Researcher: The target is the T9SS type A sorting domain-containing protein from a Marinimicrobia bacterium: MKSPPLPAKFKMHAAYPNPFNPTTTLSYTLPNKNNVTIRLLDLRGGILKTHRLGKQNVGRQLFKIDGRNLASGTYIAQVETAGSVLNQKITLLK

The starting antibody Fv, numbered sequentially along each heavy (HC) and light (LC) chain, is: VH: DVQLQESGPSLVKPSQTLSLTCSVTGDSITNDGWSWIRKFPGNRLEYMGFVSPSGNTYYNPSLKSRISITRDTSKNQYYLDLNSVTTEDTATYYCANEALEYWGQGTLVTVSA VL: DIVLTQSPATLSVTPGNSVSLSCRASQSISIFLHWYQQKSHESPRLLIKYASTLQSGIPSRFSGSGSGTDFTLSINSVETEDFGMYFCQQEDMEPLTFGGGTKLEIK

Backbone model:
């Protein structure tokens, strides 16, 4: 009996470098072509940056976060597609 | 084609709540985020906030928690409530998608005693 | 909040001539700057995203350039339908902000 192929999943990979100064690269995998929004939040959930990328192709995607105008500290990097949201902590050390 | 249309009162008295509806056609509102923007007399534009596809909201701190943005996915509509208005809230109000690519026609709301 | 300063406030031009509109940001916003046109009694129309990317359906006489703090919208050979207001808008930091606008009018 053969198992069906597993469907692709929306997932986020560890940002590199982390800690970063002043830039890091997010990586995420899309199961379908869809709109993507990237956000950067503070630890209280306040939204600091929002980048609306429009439709992105299926597969692994990269996005550079620039911390030049931010204070050193820990932030939440967020990727949203089709109402699904993934988060990771990233640390800026200037 | 995605189209947006604002509706609601054109005159609101001070201290009341300004309530507007944006009707979206040509796509499901769950496929994008949605924003409110206003234009004051003298051509100053102010970004008011958004609701994301996941239902999360952002509000401009300048509005001091007077603002609420909600949506009804079954009606394909989203809404602006702005509490405790003053004459300084007189503006043309626009709905738009989150990326500000498609805009409604705008509706002038006058706040006057 | 990031302040966007547009200059000049008003620009009078004879159709057929070329013009440049300036937008200066109070801090670096990288390339996260967009341009809009708004004619009388119309809603804003997106012209340029990310400083230089011309949007579908926008005439090729429009172009954008710049990064960091200094951005320019250029209109080569202005046509009569180009008269109206032009706004820049930044997408680097919340809240999103707009410039005060440049009015393009017939000389």

Modeller: Every structure and binding effect here is computed rather than measured.

Researcher: Would HC E98F with LC E94T be predicted to improve on the starting design, our first parent?

Modeller: No, a large setback. In the parent, HC E98 forms salt bridges with target R39 and R52, and LC E94 forms another with that same R52. The variant cannot be placed reliably, plausibly because neither replacement offers the arginines a negative charge.

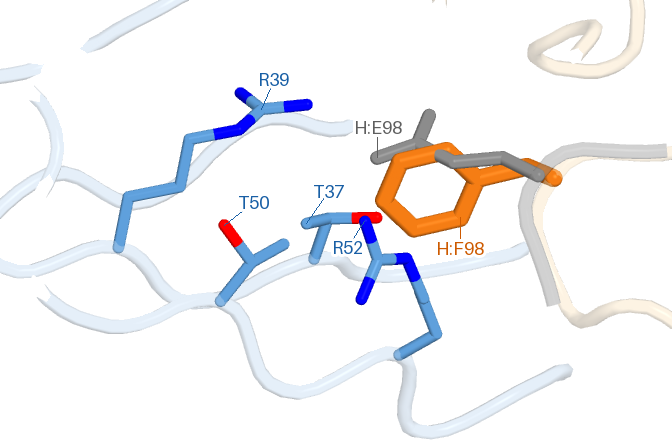
HC E98F laid onto the parent's pose near target R39 and R52, with the old side chain gray, the new orange and target residues blue. The close-ups each come from a single predicted structure, whose polar contacts are dashed; only those that persist from model to model count as bonds in the text.

Researcher: Might HC N31R with LC E94L be expected to bind more poorly?

Modeller: Yes, far poorer binding is expected. HC N31 has a backbone hydrogen bond to target N35, while LC E94 hydrogen-bonds to target T50 alongside its salt bridge. Leucine lacks that polar side chain, but no dependable structure shows which change matters more.

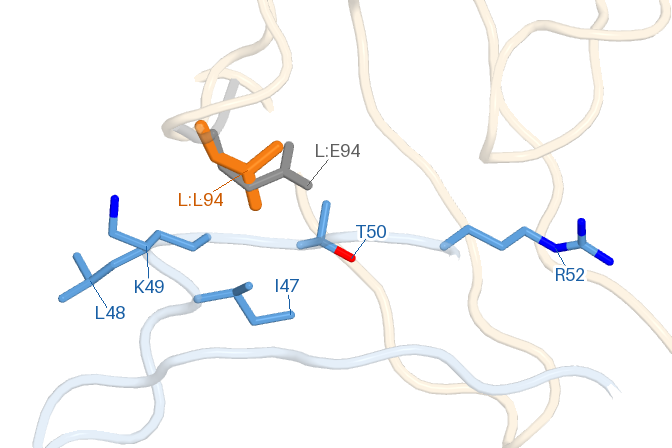
LC E94L beside target L48, T50 and R52.

Researcher: Is HC P53F with LC F32W predicted to be better, worse or the same?

Modeller: Better, and both changes enter the parent. HC F53 extends the proline's contact with target E80 to T81 and A82. LC W32 keeps target H51 and adds L53 and F63. The larger rings may help by burying more surface, despite the loss of the HC N31 hydrogen bond.

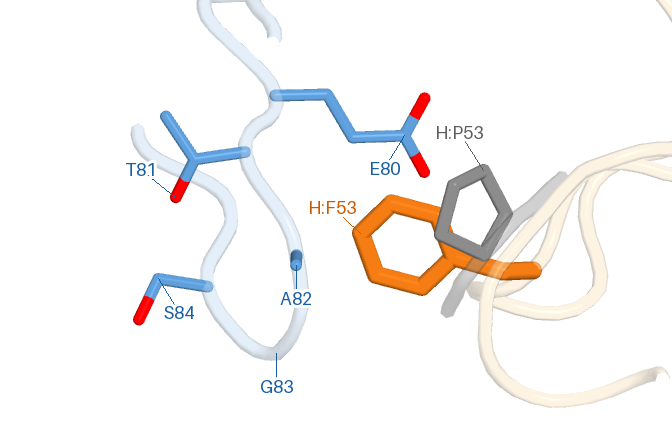
HC P53F beside target E80, T81 and A82.

Researcher: Would HC E98D with LC Q27I improve predicted binding?

Modeller: No, it's a lateral move, so the parent stays. The shorter HC D98 keeps the salt bridge to target R52 but trades the one to R39 for a hydrogen bond to T37. LC I27 rests against target N69, which glutamine only grazed. Gains and losses may cancel.

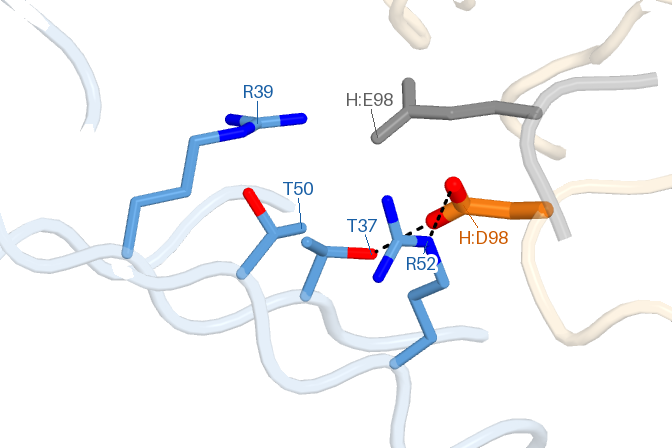
HC E98D among target T37, R39 and R52.

Researcher: Might HC F50H with LC D92P weaken binding?

Modeller: Yes, much weaker binding is predicted. HC H50 gives up the phenylalanine's packing against target R39 and I47. LC P92 finds target T50 and H51 but loses the salt bridge and backbone hydrogen bond to K49. Either loss could be responsible.

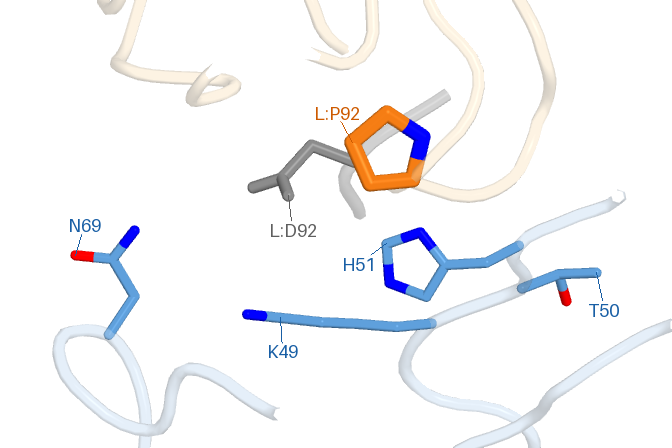
LC D92P beside target K49, T50 and H51.

Researcher: How does HC E98W with LC Y50E compare with the parent?

Modeller: Far worse in the prediction, with no trustworthy placement. Tryptophan removes the acid between target R39 and R52, and the LC change removes a tyrosine that hydrogen-bonds to the target R52 backbone. The new glutamate apparently cannot compensate.

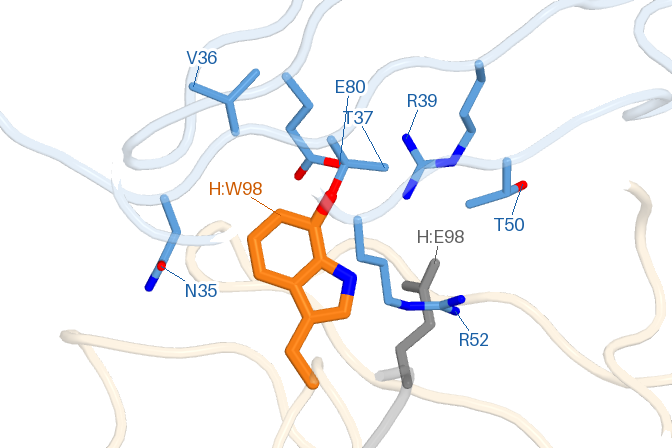
HC E98W near target T37, R39 and R52.

Researcher: Would LC S28F alone improve our hit?

Modeller: Yes, a predicted improvement, and it is carried forward. Serine in this CDR-L1 position hardly reaches the target loop at R68 and N69. Phenylalanine lies against that arginine and makes a backbone hydrogen bond to the asparagine. A flat ring suits arginine's broad side chain, which probably explains the gain.

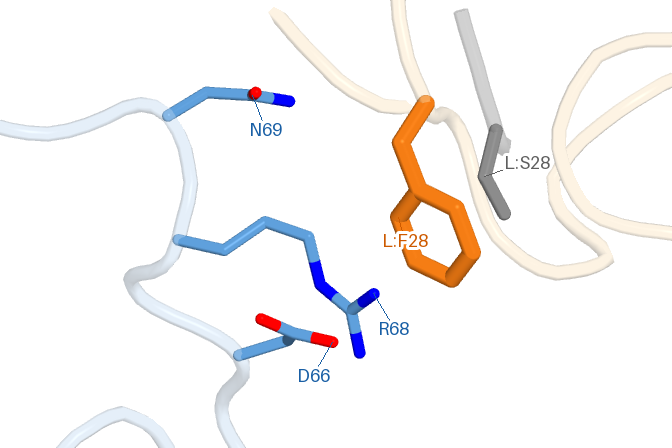
LC S28F beside target D66, R68 and N69.

Researcher: Might LC E91L be expected to bind more poorly?

Modeller: Yes, far more poorly. This CDR-L3 glutamate forms a salt bridge with target R52, hydrogen-bonds to its backbone and has a backbone hydrogen bond to target H51. Leucine only brushes target T50 and H51. As a lone change, it suggests that this polar network matters greatly.

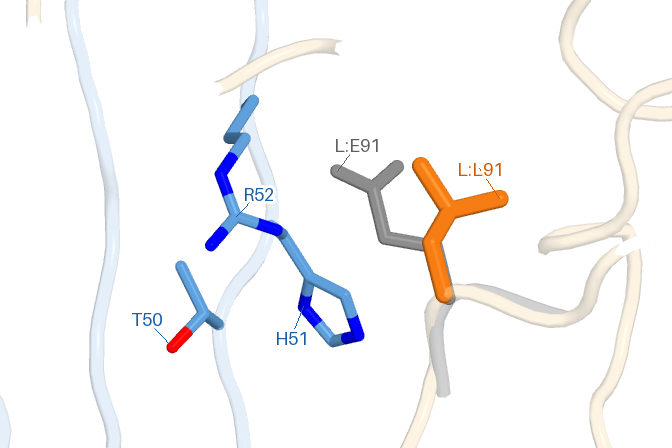
LC E91L beside target T50, H51 and R52.

Researcher: Is HC T57L with LC L96Y better, worse or the same?

Modeller: Much worse, as modelled. Both positions gain hydrogen bonds, HC L57 to the target I47 backbone and LC Y96 to target T50. However, HC F50 loses target R39, and HC E98 loses its packing and backbone bond with target R52. The added bulk may displace more valuable contacts.

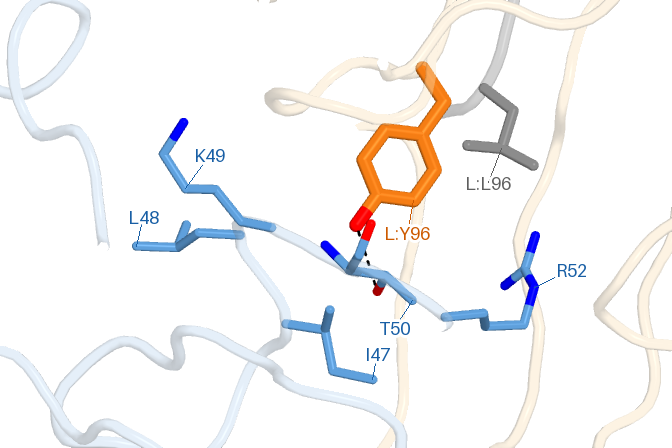
LC L96Y near target I47, T50 and R52.

Researcher: Would swapping in HC F53Y and LC F28W help?

Modeller: No, predicted binding is similar, and neither is kept. HC Y53 adds only target G83, while LC W28 repeats the contacts with target R68 and N69. Both positions seem to tolerate another aromatic ring.

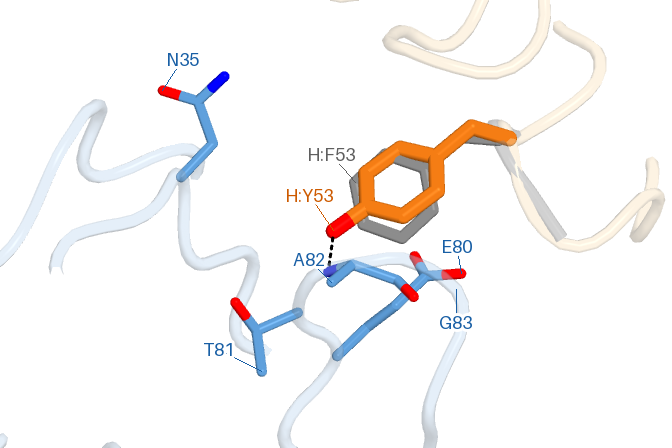
HC F53Y beside target E80, T81, A82 and G83.

Researcher: Might HC S52R with HC S54T bind more poorly?

Modeller: Yes, a large drop is expected. Unlike the small serine, HC R52 reaches target E80 with a salt bridge, but it also presses against the positively charged target R39. HC T54 loses the serine's hydrogen bond to target E80. Repulsion and that lost bond may both contribute.

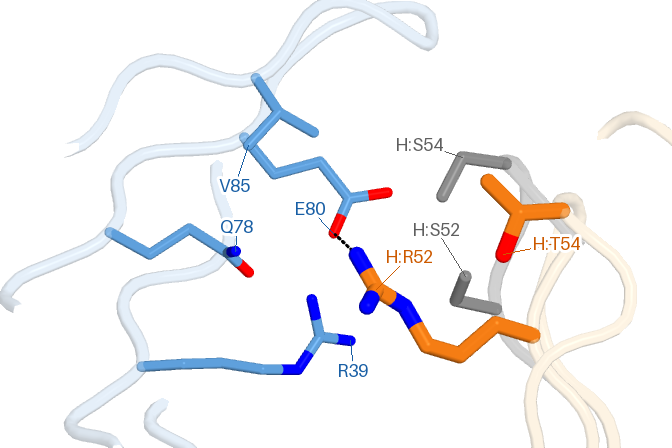
HC S52R and HC S54T near target R39 and E80.

Researcher: Where does HC S52K with LC K49E stand against the parent?

Modeller: Far worse by prediction. HC S52 sits at the fringe of target R39 and E80, and the framework residue LC K49 scarcely meets target R52. Lysine might be repelled by target R39, but without a reliable structure the cause stays open.

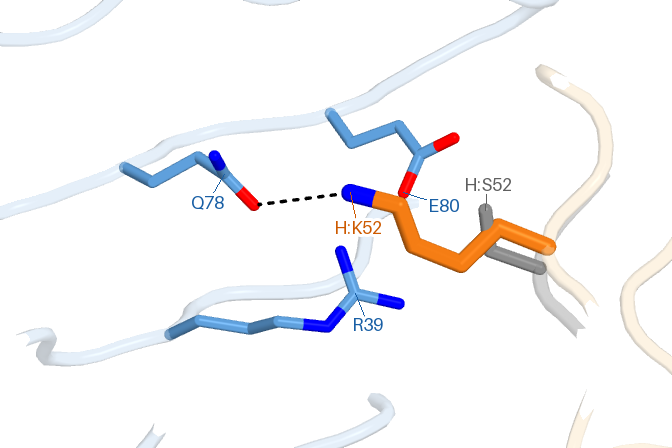
HC S52K near target R39, Q78 and E80.

Researcher: Would HC E98W with LC D92S improve on the parent?

Modeller: No, a major predicted setback, with no convincing bound arrangement. The two acids pair with target R39, R52 and K49, and neutral replacements presumably leave that basic patch short of partners.

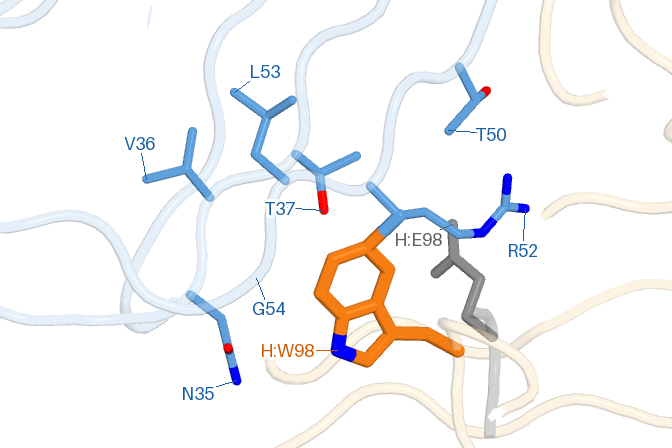
HC E98W near target T37, T50 and R52.

Researcher: Should we expect poorer binding from HC E98Y with LC E94K?

Modeller: Yes, it is computed to be far poorer, and its placement is uncertain. Both original glutamates pair with target R52. Tyrosine removes one negative charge and lysine reverses the other, probably turning attraction into repulsion.

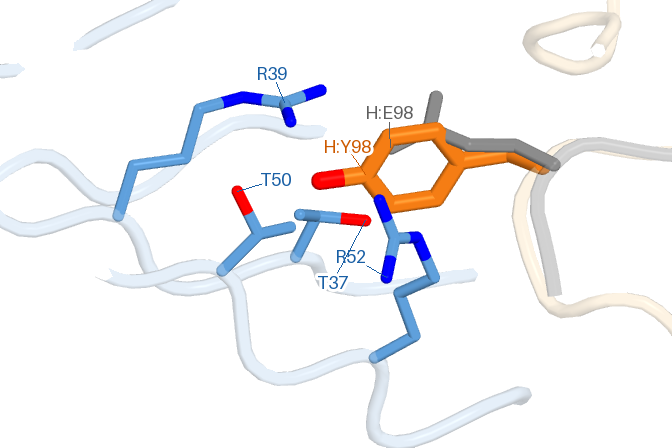
HC E98Y laid onto the parent's pose near target R39 and R52.

Researcher: Is HC S52Y with LC E94Q better, worse or the same?

Modeller: Predicted to be much worse. Glutamine cannot keep the LC E94 salt bridge to target R52, and tyrosine may be too large for the serine's place near target R39 and E80. No credible structure emerges to separate these explanations.

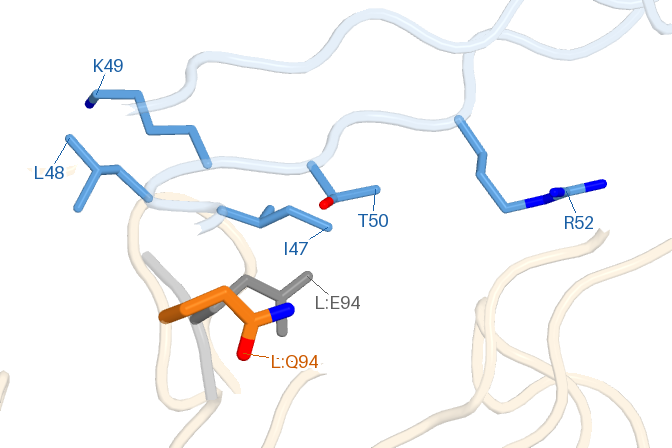
LC E94Q beside target L48, T50 and R52.

Researcher: Would HC F53P with HC N56L improve our hit?

Modeller: Yes, an improvement is predicted, and both are kept. Restoring proline gives up packing along target E80 to A82, but HC S54 regains a backbone hydrogen bond to target E80 and contact with G83. HC L56 settles against target R39 and I47, where asparagine had no lasting contact. Leucine plausibly suits the isoleucine and the arginine's hydrocarbon stem, though neither change can be credited alone.

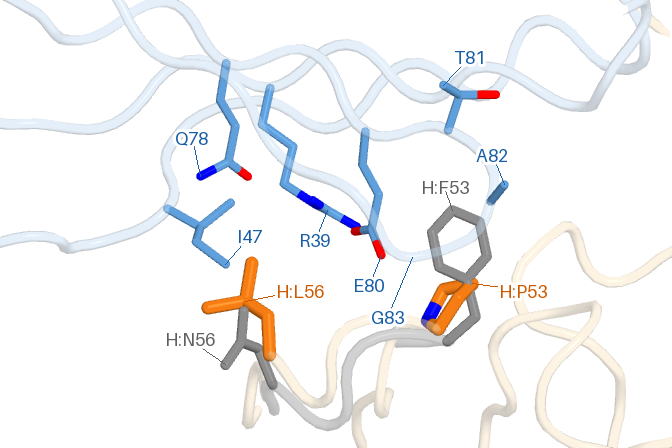
HC F53P and HC N56L near target R39, I47 and E80.

Researcher: Might HC L56M with LC E94Q bind more poorly?

Modeller: Yes, poorer binding is expected, so the parent stays. HC M56 still covers target R39 and I47. LC Q94 keeps the hydrogen bonds to target L48 and T50, but both it and LC E91 lose their salt bridges to target R52. Lost charge pairing is the likelier cause, although methionine could contribute.

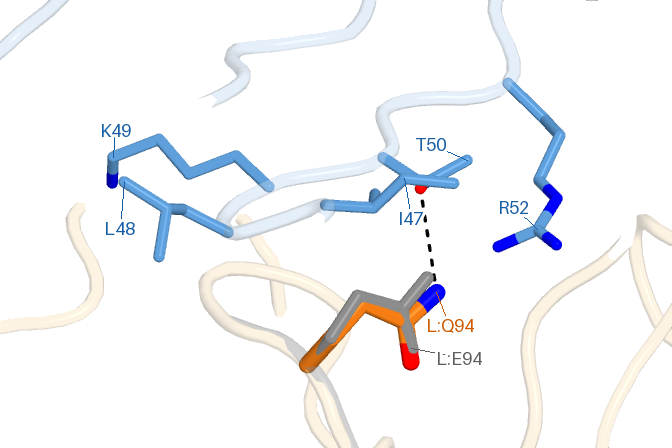
LC E94Q beside target L48, K49, T50 and R52.

Researcher: Which design comes out best overall?

Modeller: The one carrying HC N56L, LC S28F and LC F32W, with HC P53 restored. It is predicted to bind far better than the start: VH: DVQLQESGPSLVKPSQTLSLTCSVTGDSITNDGWSWIRKFPGNRLEYMGFVSPSGLTYYNPSLKSRISITRDTSKNQYYLDLNSVTTEDTATYYCANEALEYWGQGTLVTVSA VL: DIVLTQSPATLSVTPGNSVSLSCRASQFISIWLHWYQQKSHESPRLLIKYASTLQSGIPSRFSGSGSGTDFTLSINSVETEDFGMYFCQQEDMEPLTFGGGTKLEIK

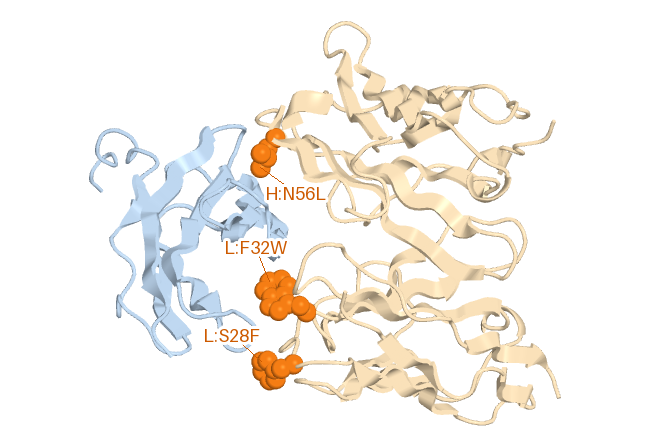
The final complex, with the target pale blue, the binder pale orange and side chains that differ from the start as orange spheres.

Researcher: What does this target want from a binder?

Modeller: The predictions favor acids facing its basic strands: HC E98, LC E91 and LC E94 around target R52, with HC E98 also reaching target R39 and LC D92 pairing with target K49. Only LC E91 is tested alone, and aspartate appears tolerable at HC 98.

Around that core, they favor aromatic rings at LC 28 against target R68 and at LC 32 against target H51, L53 and F63. The best design also covers target R39 and I47 with nonpolar surface from HC F50, L56 and Y58, and keeps small serines at HC 52 and 54 for hydrogen bonds to target E80.

They disfavor neutralizing or reversing the core acids, placing positive charge beside target R39, and adding bulk that gains new contacts at the expense of those with target R39 and R52.